User: The target is a cupin domain-containing protein from Armatimonadota, possibly just one domain of it: MSAAVFKVEEIEADRPIDKLTRRRVFGSHMLWAHVQLAKGCVVQSHSHPNEQIAFVVSGSVLWKLGQPGSEDYREVVVEGGTAIHLPSDFPHGVEALEDSLVLDVLSPPGEMGVDRQGNS

The starting design is a 68-residue minibinder: GLENLTPRERAWVRALEAGVETAPRTFGKNKLQWDQFENVLLTFVREMSDPSAVRALLARFRALRAAQ

Modelled complex:
Amino acid sequence: MSAAVFKVEEIEADRPIDKLTRRRVFGSHMLWAHVQLAKGCVVQSHSHPNEQIAFVVSGSVLWKLGQPGSEDYREVVVEGGTAIHLPSDFPHGVEALEDSLVLDVLSPPGEMGVDRQGNS
Amino acid sequence: GLENLTPRERAWVRALEAGVETAPRTFGKNKLQWDQFENVLLTFVREMSDPSAVRALLARFRALRAAQ
Repeated sequence: MSAAVFKVEEIEADRPIDKLTRRRVFGSHMLWAHVQLAKGCVVQSHSHPNEQIAFVVSGSVLWKLGQPGSEDYREVVVEGGTAIHLPSDFPHGVEALEDSLVLDVLSPPGEMGVDRQGNS
Repeated sequence: GLENLTPRERAWVRALEAGVETAPRTFGKNKLQWDQFENVLLTFVREMSDPSAVRALLARFRALRAAQ
């Protein structure tokens, strides 16, 4: 197996929900996603068995962490240079306060939270 | 299939299954994504001590791909 090089601009994008453009690379054990969120993009709270690390490259993203209404629920505004670790099945949602770029790594590869919008 | 798996391995199988189920909608005609995710499933078939659940997912994935 050889290393492969992907230029993001050459990866075909999809738009799983309004205001969100996604480009993905699947490795054998992890999924990497380049996610552009236009201002006002909302990914409603969800969970998934994949473990996730998100990194906000630029912009301003409101992270809604934990089950809404629970004692441990909190909201955090995250700007560039910040990573968020989401354990398996940990509830989370996001809202883009500005045009934002987020890089996500999920393991194992599979669906992402944006693929569950409207199926909760 | 799942009774021989650890809780972490069961979470892996749930995640892989979700990937298989959403592939027609989210991969569409993107041959690279279909190829890459097939390799994910093949990797887990080779690496898990009890691959029966993932082997079933691989078969289902190939059927979905052929239907595209």

Where do they meet?

Advisor: Binder helices 1 and 2 lie against a site made mostly of loops. It includes the target's strand residues R24 and F26, the neighboring S28 and H29, prolines P49, P108 and P109, and acidic E12, D89 and E111. All structures and binding outcomes here are computed predictions, with no measurement behind them. Each step makes one or more swaps in the template, the best design so far, and is compared with it.

User: What does N30K+Q36F do? The binder's loop residue N30 grazes target E12, while Q36, in helix 2, rests on target F26 and hydrogen bonds to its backbone.

Advisor: The pair is predicted to destabilize the complex, so the template stays. No reliable binding pose emerges. Phenylalanine cannot make glutamine's hydrogen bond, which may matter, but the swaps are not tested separately.

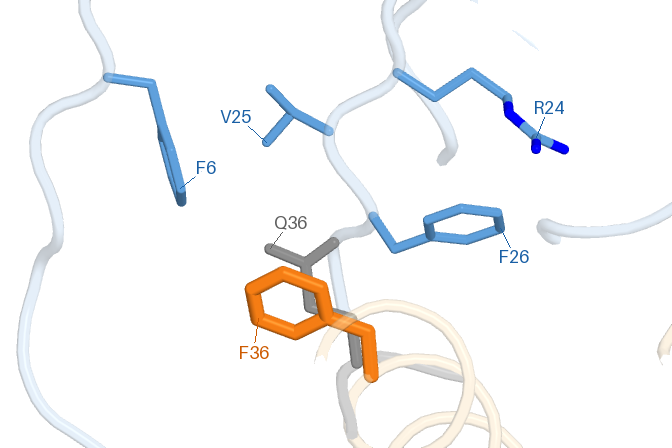
Q36F near target F6, R24, V25 and F26, with the old side chain gray, the new one orange and target residues blue. These views use one predicted model apiece and draw its polar contacts as dashes; the text counts only contacts that most of the models share.

User: And F44M+E47N, in helix 2? F44 lies against target H29 and P108, and E47 hydrogen bonds to H29.

Advisor: The predicted effect is negative, and the binder's placement becomes uncertain. Losing an aromatic ring and shortening a polar side chain could each loosen the hold on H29.

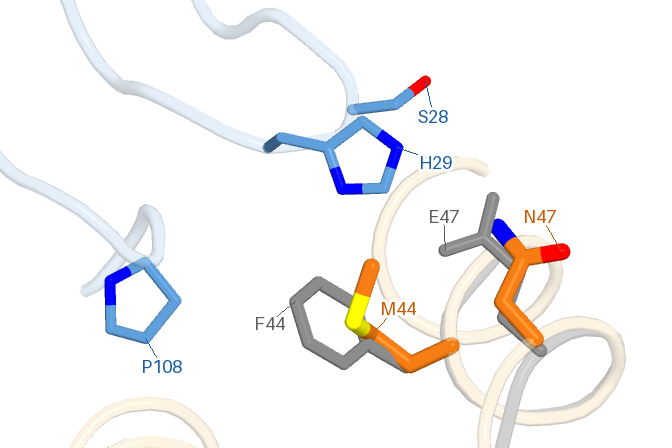
F44M+E47N beside target S28, H29 and P108.

User: What about A11R+T22S, in helix 1? A11 just brushes target P49 and S88, and T22 contacts target E111.

Advisor: This is predicted to stabilize the complex and becomes the template. R11 only skims P49, S88 and D89, while S22 still contacts E111. Elsewhere, binder R25 gains a salt bridge to E111, and binder F27 loses contact with target R24. The new bridge may explain the gain, though neither swap can be credited alone.

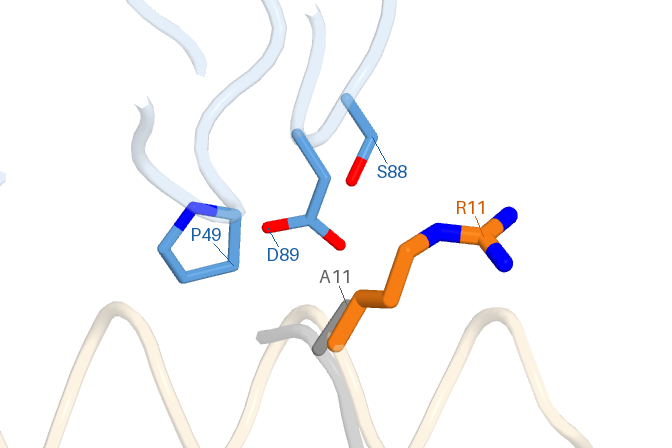
A11R beside target P49, S88 and D89.

User: How does R14L+E47Q fare? R14, in helix 1, rests on target P49 and forms a salt bridge with D89. E47 both touches and hydrogen bonds to target H29.

Advisor: Its predicted effect is negative. L14 keeps the P49 contact but loses the salt bridge, and Q47 keeps the hydrogen bond with less packing. The missing charge pair with D89 is the likelier cause.

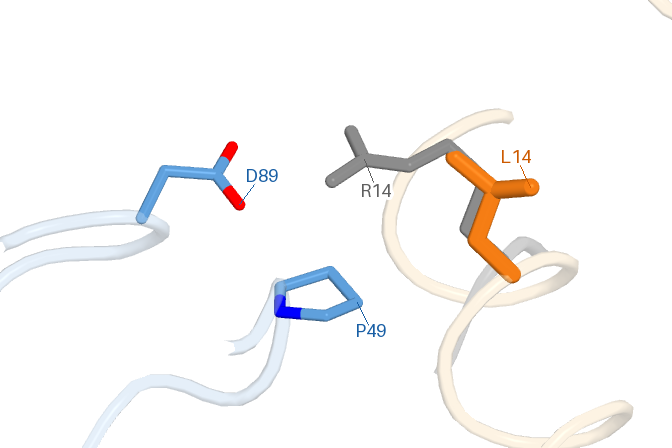
R14L with target P49 and D89.

User: What happens with F37L? This helix 2 ring sits against target F26, P109 and G110.

Advisor: The swap is predicted to destabilize the complex, leaving no dependable pose. Leucine is still hydrophobic, but probably cannot cover this patch as a broad, flat ring does.

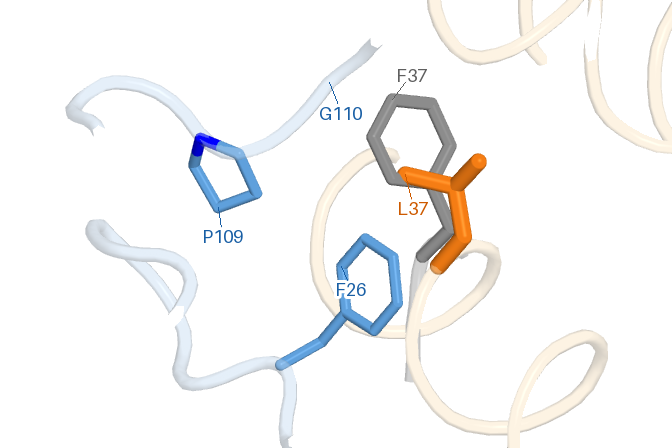
F37L facing target F26, P109 and G110.

User: And E47N by itself, where glutamate hydrogen bonds to target H29?

Advisor: Negative, in the prediction, with the pose unresolved. Asparagine is one carbon shorter, so its polar tip may fall short of the histidine.

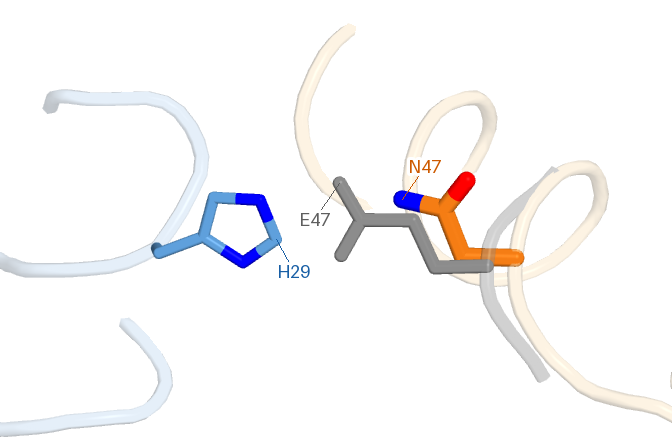
E47N next to target H29.

User: What does A18Q do? The helix 1 alanine touches target E111.

Advisor: Predicted stability is essentially unchanged, so the template keeps alanine. Q18 contacts target P49 instead, and binder N30 picks up a hydrogen bond to target E12. There seems to be room for a longer neutral side chain, without a net benefit.

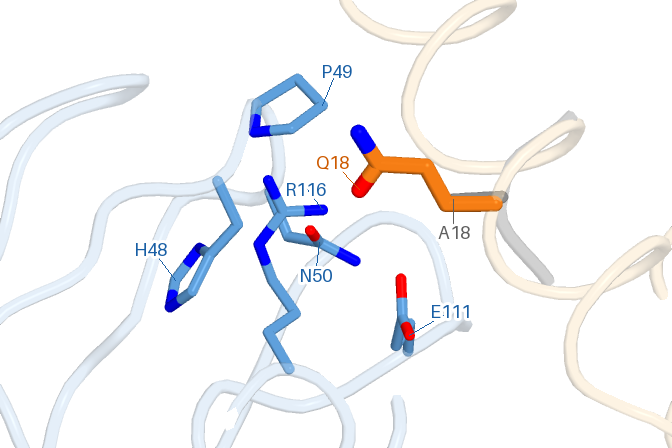
A18Q among target H48, P49, N50, E111 and R116.

User: How about V40F? In helix 2, V40 nestles against target S28 and P109.

Advisor: It is predicted to destabilize the complex strongly, and no trustworthy pose remains. The space likely fits a compact side chain, and a ring could push the helix away.

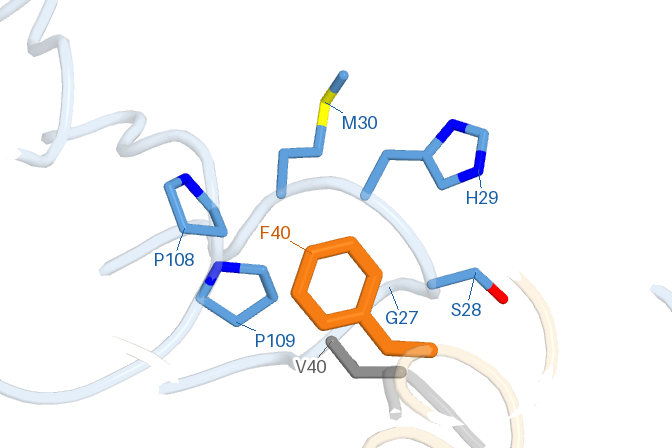
V40F amid target G27, S28, H29, M30, P108 and P109.

User: And V40E, replacing the same valine between target S28 and P109?

Advisor: The predicted effect is strongly negative too, again without a settled pose. Glutamate would put a charge in a snug spot, probably at the cost of shedding water. Both results suggest a need for something small and nonpolar.

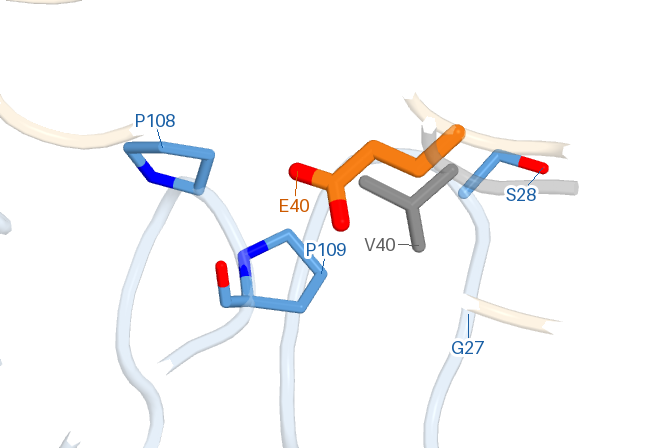
V40E near target G27, S28, P108 and P109.

User: What of E47M, at the glutamate that bonds to target H29?

Advisor: It is predicted to destabilize the complex, and the binding geometry is uncertain. Methionine has the reach but is a poor hydrogen-bond partner, so length alone appears insufficient.

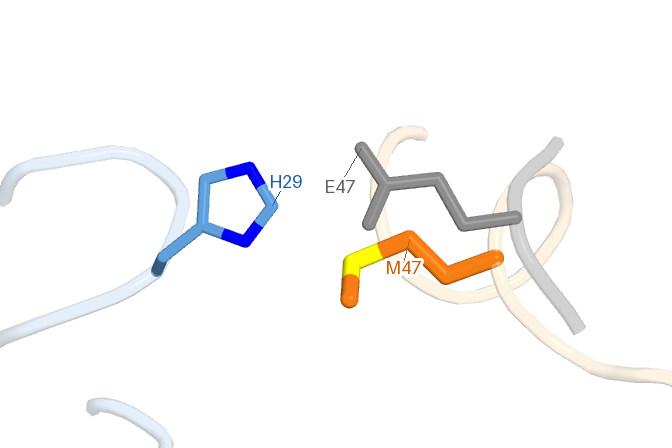
E47M alongside target H29.

User: What comes of L16Y+A18E, in helix 1? L16 lightly touches target P108 and P109, and A18 contacts target E111.

Advisor: The predicted effect is large and negative, with no reliable pose. E18 might repel E111, a problem the neutral glutamine would avoid, or the tyrosine might crowd the prolines. This step cannot tell those apart.

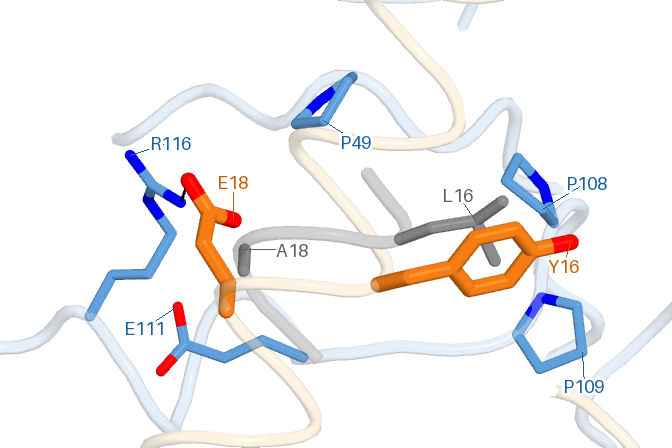
L16Y+A18E near target P49, P108, P109, E111 and R116.

User: And E47I, in place of the glutamate touching and bonding to target H29?

Advisor: Isoleucine is predicted to destabilize the complex, and the binder finds no clear placement. Its branched hydrocarbon side chain cannot hydrogen bond, which plausibly accounts for the loss.

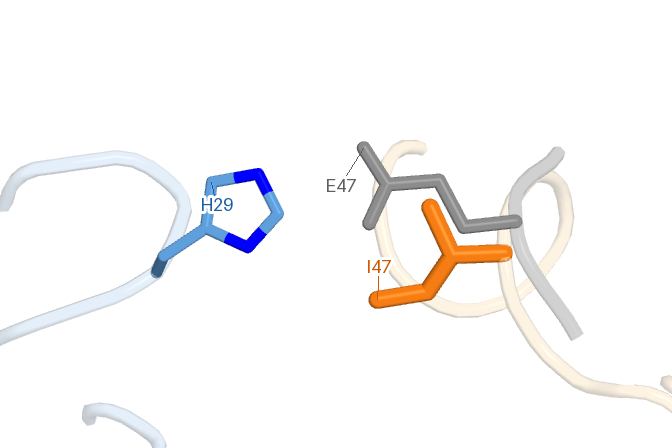
E47I beside target H29.

User: How does R14Q+F37R turn out? R14 contacts target P49 and pairs with D89, while F37 covers target F26, P109 and G110.

Advisor: A large destabilization is predicted, with no credible pose. The pair removes the charge opposite D89 and puts one on a mostly nonpolar patch. Either could hurt, and their shares are unknown.

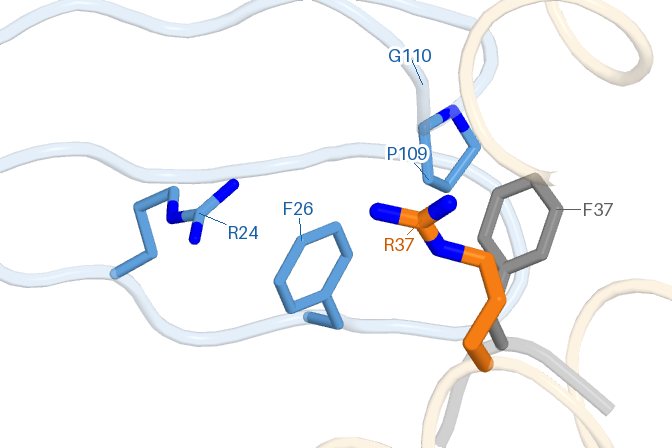
F37R with target R24, F26, P109 and G110.

User: What about E47Q alone? The glutamate lies against target H29 and hydrogen bonds to it.

Advisor: The predicted effect is about neutral, and the template keeps E47. Q47 retains the hydrogen bond. Binder N30 gains one to target E12, while binder Q36 loses its bond to the target's F26 backbone. Position 47 seems to need reach and a polar tip more than charge. This also points to R14L as the main liability in R14L+E47Q.

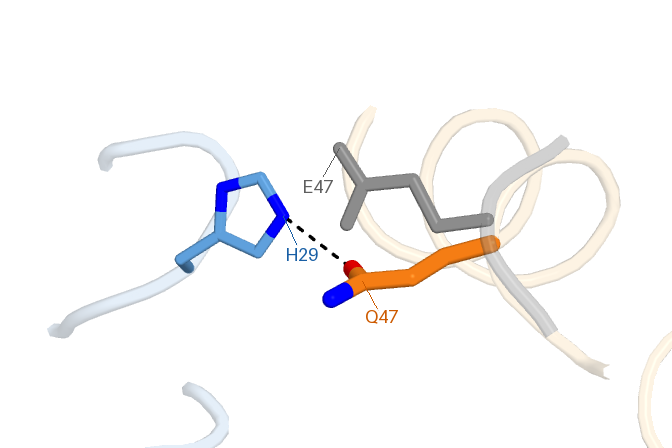
E47Q facing target H29.

User: And A15E+E47Q? A15, in helix 1, sits against target P49 and P108, and E47 bonds to target H29.

Advisor: Together they are predicted to destabilize the complex severely, and the pose is undetermined. Since E47Q alone changes little, A15E is the probable cause. A long, charged side chain likely fits badly between the prolines.

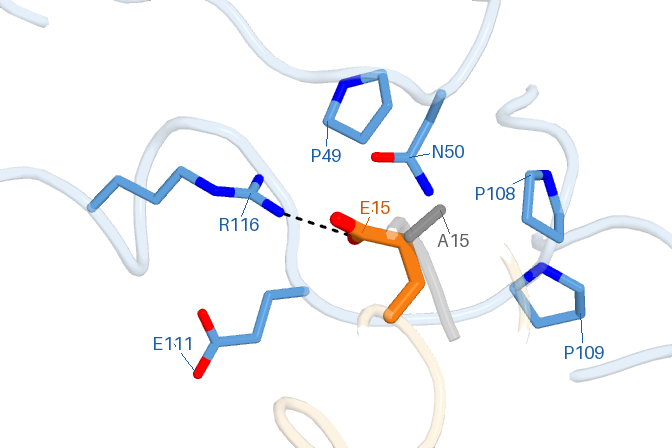
A15E among target P49, N50, P108, P109, E111 and R116.

User: What does Q33L do? This helix 2 glutamine hydrogen bonds to target R24 in the starting design, but in the template it rests on F26.

Advisor: It is predicted to stabilize the complex greatly and is carried into the template. L33 lies against both R24 and F26, and binder N30 now leans on target E12. Leucine probably suits the nonpolar surface formed by the phenylalanine ring and the arginine's carbon chain better than an amide does.

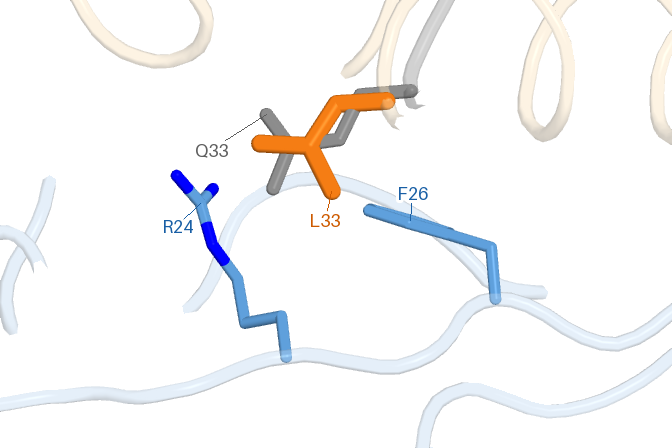
Q33L next to target R24 and F26.

User: How about F27R+Q36M? F27, in helix 1, contacts target R24 and F26 in this template. Q36 touches target F26 and bonds to its backbone.

Advisor: The predicted effect is strongly negative, with no well-defined pose. R27 would trade aromatic packing for a positive charge near R24, and M36 gives up the polar tip. The blame cannot be divided between them.

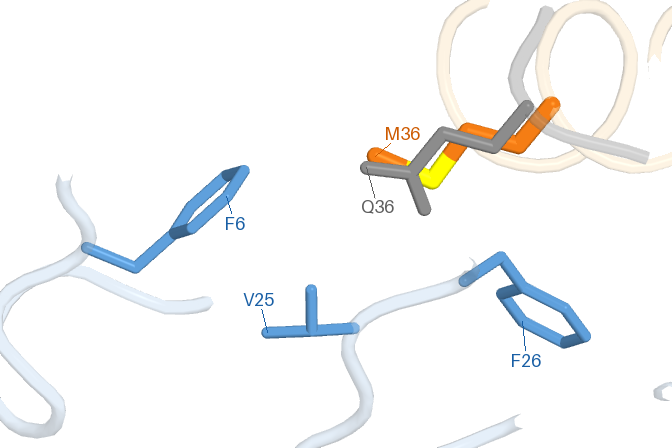
Q36M near target F6, V25 and F26.

User: And L32R? This helix 2 leucine makes only glancing contact with target F6.

Advisor: The predicted effect is positive, and the swap joins the template. R32 forms a salt bridge with target E12 and a hydrogen bond to the target's R24 backbone. Arginine's length and charge apparently turn a little-used position into a polar anchor.

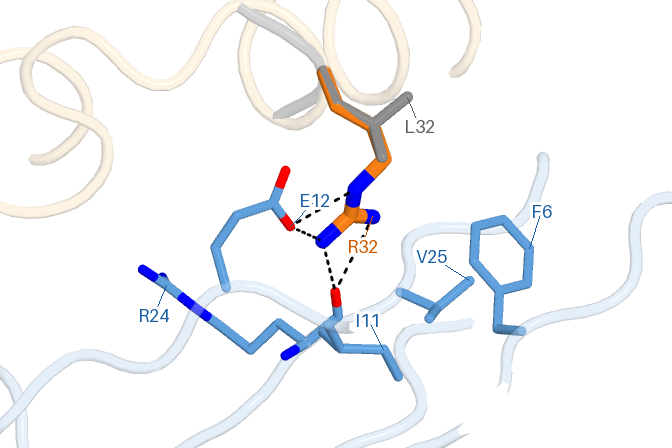
L32R amid target F6, I11, E12, R24 and V25.

User: Which design comes out best overall?

Advisor: The one carrying A11R+T22S+L32R+Q33L: GLENLTPRERRWVRALEAGVESAPRTFGKNKRLWDQFENVLLTFVREMSDPSAVRALLARFRALRAAQ

Its modelled interface is confident, and it is predicted to form a much more stable complex than the starting design.

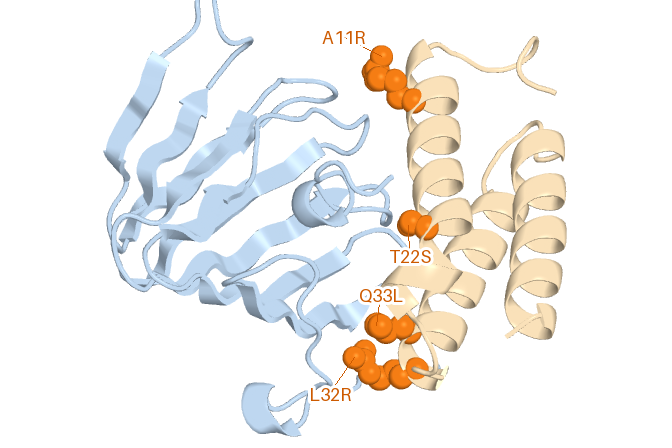
The whole final complex, with the target pale blue, the binder pale orange and side chains that differ from the start as orange spheres.

User: So what does this target want from a binder?

Advisor: The predictions favor a close-fitting nonpolar center. Binder F27, L33 and F37 gather around target F26, with leucine preferred to glutamine at 33 and the aromatic ring preferred to leucine at 37. Compact V40 fits against target S28 and P109, and small A15 against P49 and P108. Binder W12 and F44 also cover P108, though W12 is never varied, and F27, F44 and Q36 change only in pairs.

Around that center, they favor arginines facing the target's acidic residues: binder R14 with D89, R25 with E111 and R32 with E12. Position 47 does best with glutamate or glutamine, long and polar enough to hydrogen bond to target H29. Position 18 accepts alanine or glutamine.

They argue against bulk or negative charge at 40, a shorter or nonpolar side chain at 47, and probably glutamate at 15 or losing the arginine at 14. With less certainty, since the evidence comes from paired swaps, they also disfavor arginine at 27 or 37, a nonpolar residue at 36, and tyrosine at 16 together with glutamate at 18.